Scientist: The target is a HEPN domain-containing protein from Pseudomonadota, with this sequence: MLDPRELLDLATELATSSGSAGQNPARRCRAVSTAYYALFHALLRRAADEFVGRRHQGEASYTLLYRGFAHARMKQVCEELDKPSLRPVYRDKLKRAAVSPAVRYLATSFVELQEARHRADYDPEAATSDADAARACLLADFGMKSLDQADTAEIRDILALMLMDQRR

The starting binder is a nanobody: QVQLQESGGGLVQPGGSLRLSCAASGSIFRRATMGWYRQPPGKQREWVATILGPVIMSYADSVKGRFAISRDNAKNTVYLQMNDLKPEDTAVYYCNARRRSRDSWGQGTQVTVSS

Where does it sit?

Colleague: On helices offering an acidic patch (E79, D82, E112, E115), a hydrophobic patch (L138, L139, F142) and several arginines. Binder R31 in CDR1 and R99 and R100 in CDR3 meet the acids, while CDR2 covers the hydrophobic patch. Numbering is sequential along each chain, with no antibody scheme. All structures and outcomes here are a model's predictions, unverified by measurement.

Scientist: Suppose someone swaps R31K+S58T into the binder. Is that an upgrade?

Colleague: No, a predicted downgrade. In the template, meaning the best design so far, R31 pairs with target D82 and lies against R104 and Y105, while S58 rests on target L138. The candidate has no reliable placement, so contacts cannot explain the loss.

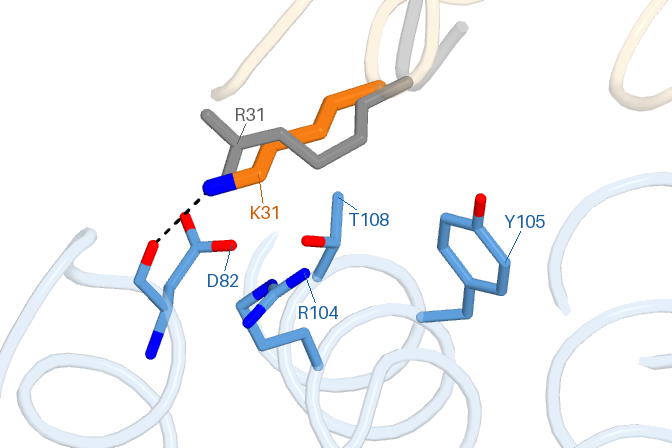
R31K beside target D82, R104 and Y105, with the old side chain gray, the new one orange and target residues blue. Dashes in these pictures mark polar contacts in a single prediction; the text counts only contacts that most of the models share.

Scientist: Does R100F+S101R bind more poorly than the template?

Colleague: Yes, it is predicted to. Binder R100 forms salt bridges with target E79, D82 and E115, while S101 has no stable partner. Phenylalanine cannot pair with acids, a plausible cause, though the edits come together and the new pose is uncertain.

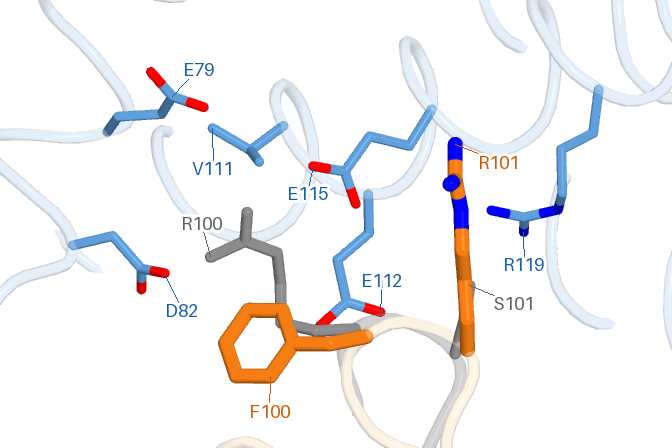
R100F+S101R laid onto the template's pose, near target E79, D82, E115 and R119.

Scientist: Is M57S+R98E likely to reinforce the interaction?

Colleague: Yes, likely reinforced, and this becomes the template. Binder R98 pairs with target D132 but sits near the positive R119 and R135. Glutamate reverses that arrangement, bridging to R135 at the price of approaching D132, which may suit this basic spot better. Binder R99 also gains a bridge to target E112. Position 57 only grazes target L138 either way, though its share isn't isolated.

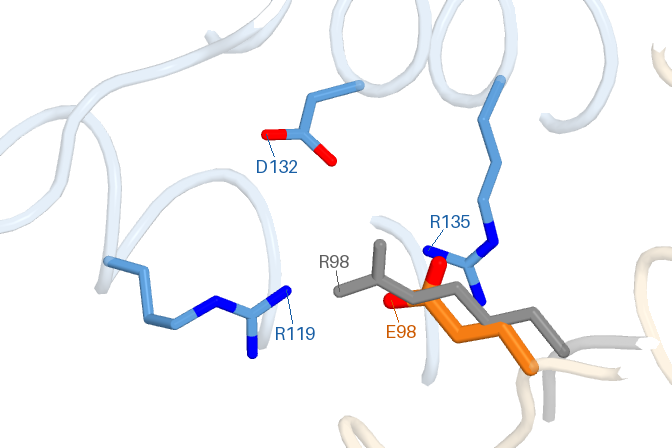
R98E among target R119, D132 and R135.

Scientist: Would R30S+R31L+T33S be an upgrade?

Colleague: No, the prediction is a wash, so the template stays. In CDR1, L31 gives up the bonds to target D82 but keeps Y105 and removes a positive charge near R104, so these effects may cancel. S33 preserves the hydrogen bond to target R135, and S30 loses only a glancing touch on Y105.

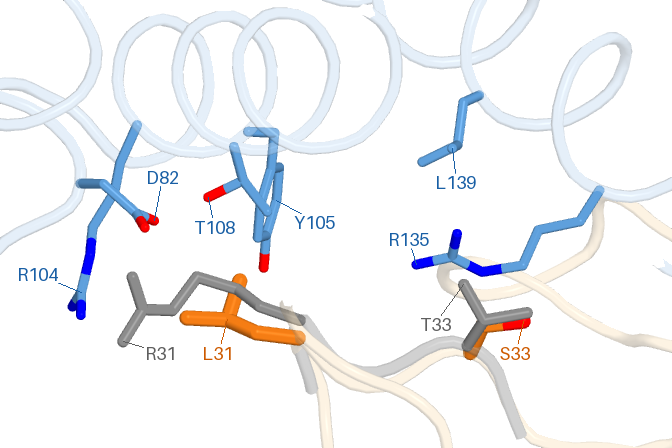
R31L+T33S with target D82, R104, Y105 and R135.

Scientist: Is binding poorer with S58L+R100H?

Colleague: Yes, far poorer in the model, with no dependable pose. The edits alter binder S58, against target L138, and R100, which bridges target E79 and E115. Histidine is shorter than arginine and mostly neutral, so it probably cannot serve both acids.

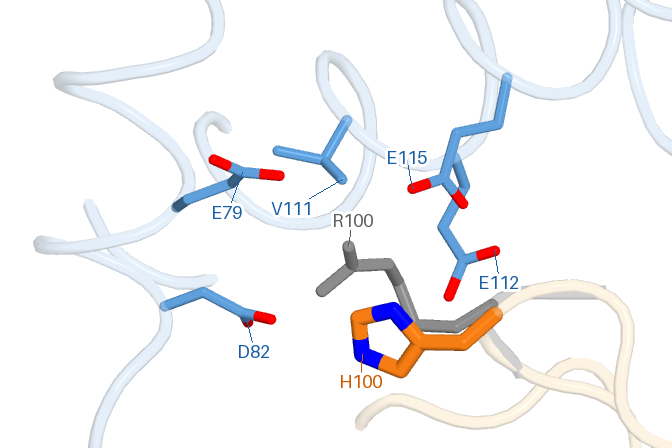
R100H laid onto the template's pose, near target E79, E112 and E115.

Scientist: Should T50R+R99F+R100Q strengthen the interaction?

Colleague: No, it likely undermines it severely, and the binder's placement is unresolved. CDR3 loses two arginines that together pair with target E79, D82, E112 and E115. T50R also puts a long, charged side chain where threonine meets the target's nonpolar L138. Any of these could contribute.

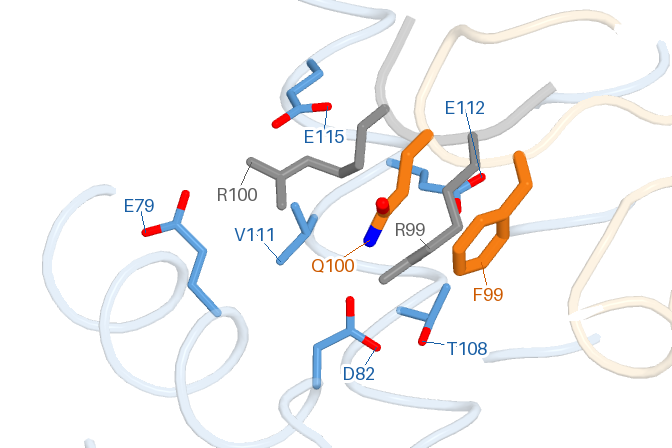
R99F+R100Q with target E79, D82, E112 and E115.

Scientist: Suppose R100M goes in alone. Is that an improvement?

Colleague: No, a computed step down. Methionine still lies against target V111 and E112 and keeps the backbone hydrogen bond to E112, but the salt bridges to E79 and E115 disappear. Binder R31 also slips off target Y105. This single edit suggests that position 100 needs charge as well as length.

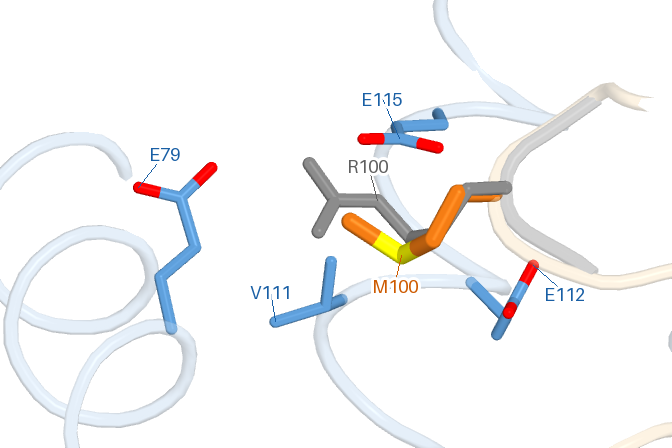
R100M beside target E79, V111, E112 and E115.

Scientist: Would R30H+L52Y+R100L bind less well than the template?

Colleague: Yes, predicted binding is much weaker. Binder R30 only brushes target Y105, but L52 nestles against L138, L139 and F142, where tyrosine may be too bulky. Leucine at 100 offers the acids no charge. Without a trustworthy pose, both explanations are tentative.

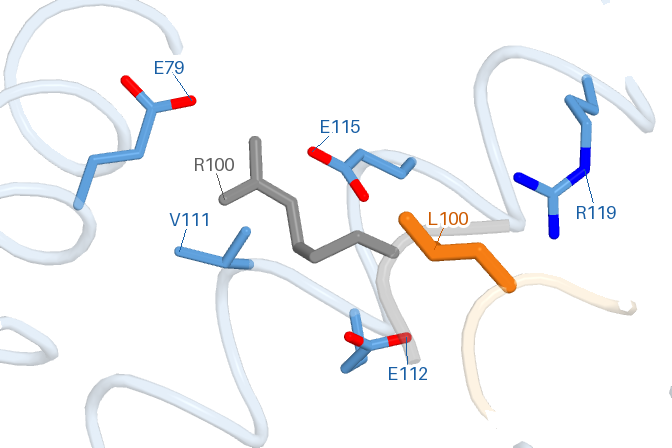
R100L near target E79, V111, E112 and E115.

Scientist: Is the interaction likely to be reinforced by R31F+S101L?

Colleague: Yes, likely so, and both edits enter the template. Binder F31 gives up the bonds to target D82 but lies against R104 and Y105 without arginine's charge repulsion. L101 exchanges serine's hydrogen bond to target R119 for packing against E115 and R119. Both may profit from the nonpolar stems of charged side chains, but their contributions can't be separated.

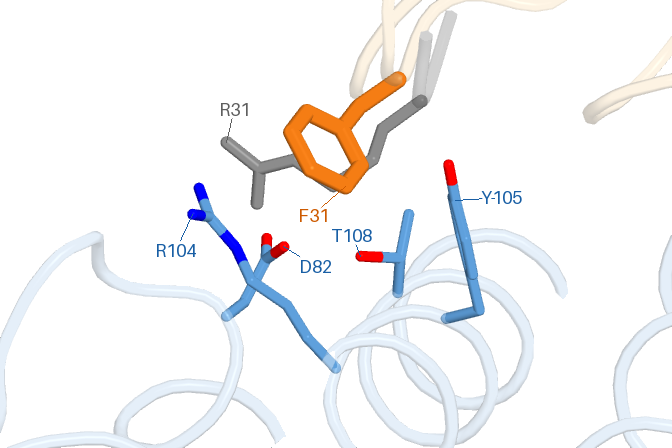
R31F with target D82, R104, Y105 and T108.

Scientist: Would swapping in S58Y+R100P be an upgrade?

Colleague: No, a large predicted downgrade, with no settled pose. Proline removes the charge facing target E79 and E115 and constrains the CDR3 backbone, while tyrosine adds bulk beside target L138. Either could be disruptive.

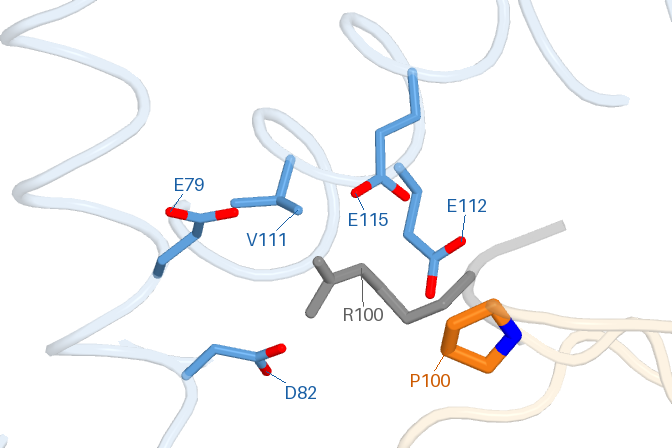
R100P laid onto the template's pose, beside target E79, E112 and E115.

Scientist: Does the I56R candidate bind more poorly?

Colleague: No, it is predicted to bind more strongly and becomes the template. In CDR2, isoleucine touches target L138 and F142. Arginine keeps F142 and reaches D141 for a salt bridge, while also lying against the positive K145. The new contacts seem to outweigh that like charge.

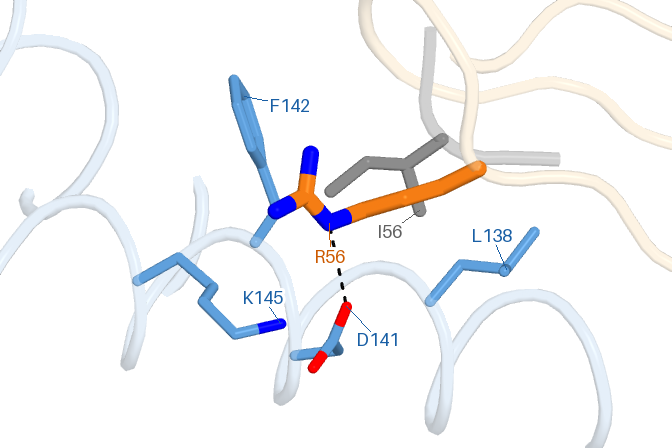
I56R among target L138, D141, F142 and K145.

Scientist: Is R56G+R100G likely to tighten the interaction?

Colleague: No, it likely weakens it greatly, and no convincing pose emerges. Glycines strip away the side chains bridging to target D141, E79 and E115, and may also make both binder loops floppier.

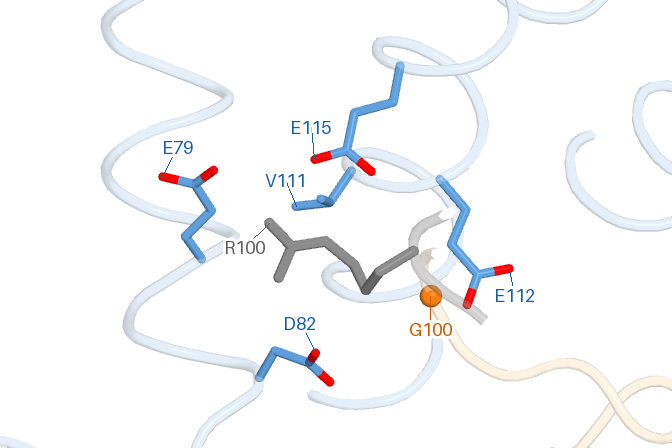
R100G near target E79, D82, E112 and E115.

Scientist: Suppose the edits are R30S+P54D+S58A. An upgrade?

Colleague: Yes, a predicted upgrade, and all three carry forward. The contacts don't explain it. Binder S30 loses a faint touch on target Y105, position 54 has no steady partner before or after, and position 58 still just skims target A134 and L138.

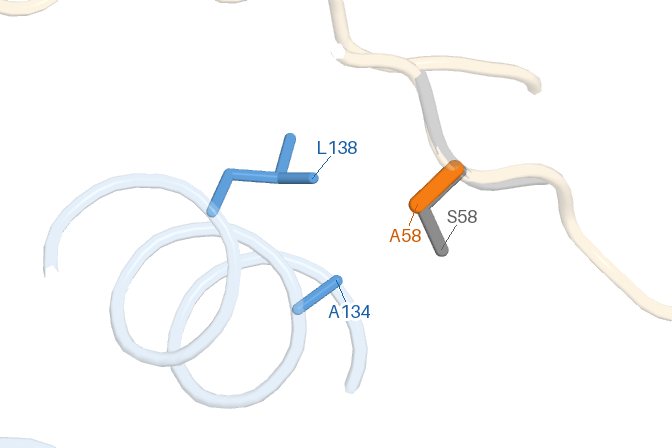
S58A beside target A134 and L138.

Scientist: Is R56H+A58M+E98D a poorer binder than the template?

Colleague: Yes, far poorer by prediction. Binder H56 keeps target F142 but loses the D141 bridge. The shorter D98 pairs only with target R135, whereas E98 in this template also reaches R119. M58 adds packing against target A134 and L138, but binder R100 loses its bridge to E79. The lost charge pairs may together account for the drop.

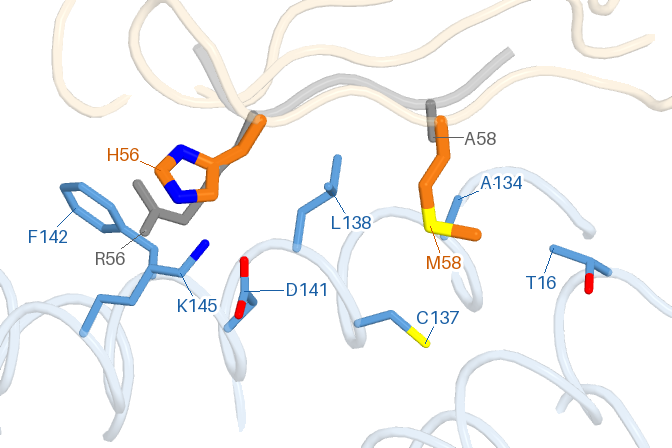
R56H+A58M with target A134, L138, D141 and F142.

Scientist: Would R56L reinforce the interaction?

Colleague: No, it likely leaves it as is, and the template keeps R56. Leucine rests against target D141 and F142 without a salt bridge, so good packing there can apparently stand in for the charge pair.

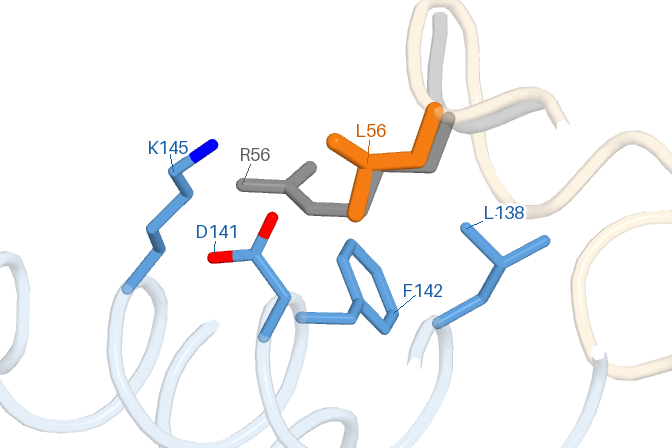
R56L near target L138, D141, F142 and K145.

Scientist: Would V55G+L101N+D103Q be a step up?

Colleague: Yes, a computed step up, giving a new template. Binder positions 55 and 103 have no lasting target contact before or after, and N101 keeps target E115 while leaving R119. Elsewhere, binder D54 and A58 settle against target F142 and L138, respectively. The benefit may come indirectly from loop adjustment.

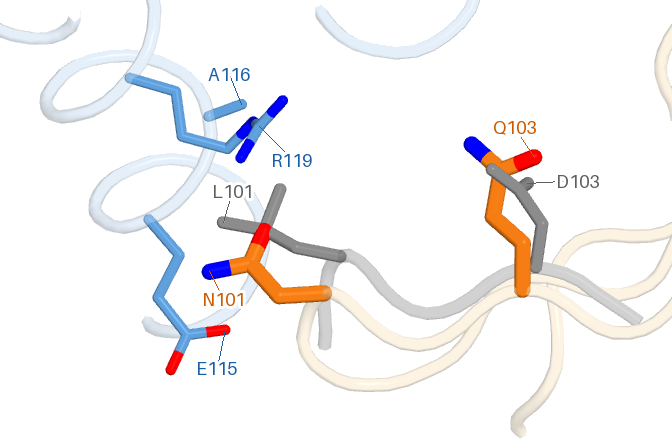
L101N+D103Q with target E115, A116 and R119.

Scientist: Does F31Q+S57F+R100N bind more weakly than the template?

Colleague: Yes, much more weakly in the model. Binder Q31 loses the ring's contacts with target R104, Y105 and T108. N100 retains only the backbone hydrogen bond to target E112, with no salt bridges, while F57 merely grazes L138, as serine does. CDR2 packing also thins, so the damage probably has several sources.

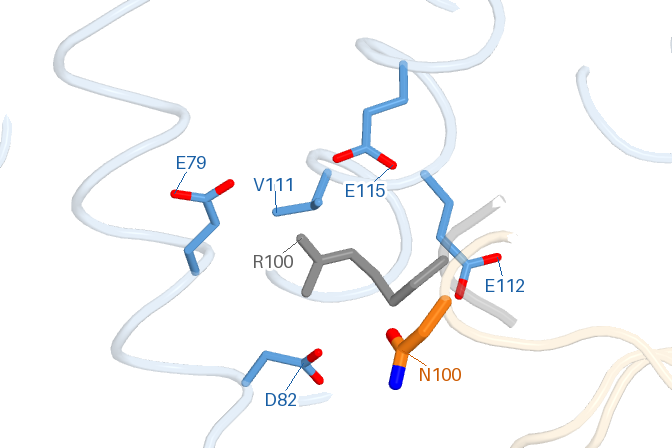
R100N beside target E79, D82, E112 and E115.

Scientist: Which design comes out best overall?

Colleague: The one carrying R30S+R31F+P54D+V55G+I56R+M57S+S58A+R98E+S101N+D103Q. It is predicted to bind far better than the start, with a confidently modelled interface: QVQLQESGGGLVQPGGSLRLSCAASGSIFSFATMGWYRQPPGKQREWVATILGDGRSAYADSVKGRFAISRDNAKNTVYLQMNDLKPEDTAVYYCNAERRNRQSWGQGTQVTVSS

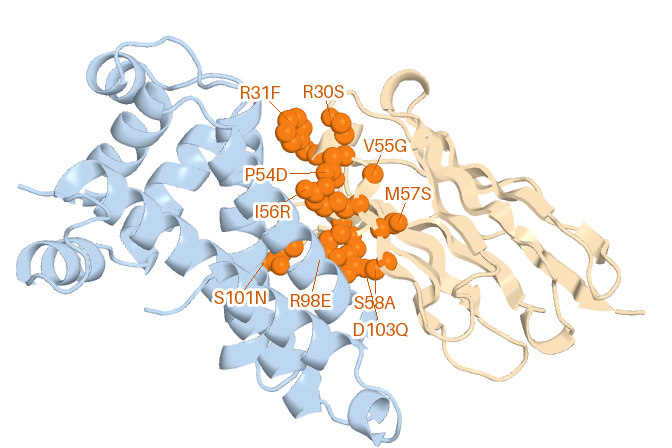
The final complex, with the target pale blue, the binder pale orange and side chains that differ from the start as orange spheres.

Scientist: So what does this target want from a binder?

Colleague: The predictions favor arginines at binder positions 99 and 100, facing the acidic patch, and glutamate at 98, facing target R135. They favor phenylalanine at 31 against target R104, Y105 and T108, and arginine or leucine at 56 beside D141 and F142. Binder T50, L52 and a small residue at 58 cover the hydrophobic patch, T33 hydrogen-bonds to target R135, and framework Y37 and W47 rest on target A131.

Only positions 56 and 100 are tested by single edits, so the other preferences are less certain. Bulky residues at 58 look risky, though they always arrive with other changes. The clearest thing to avoid is replacing R100, since every candidate that does so is predicted to bind worse.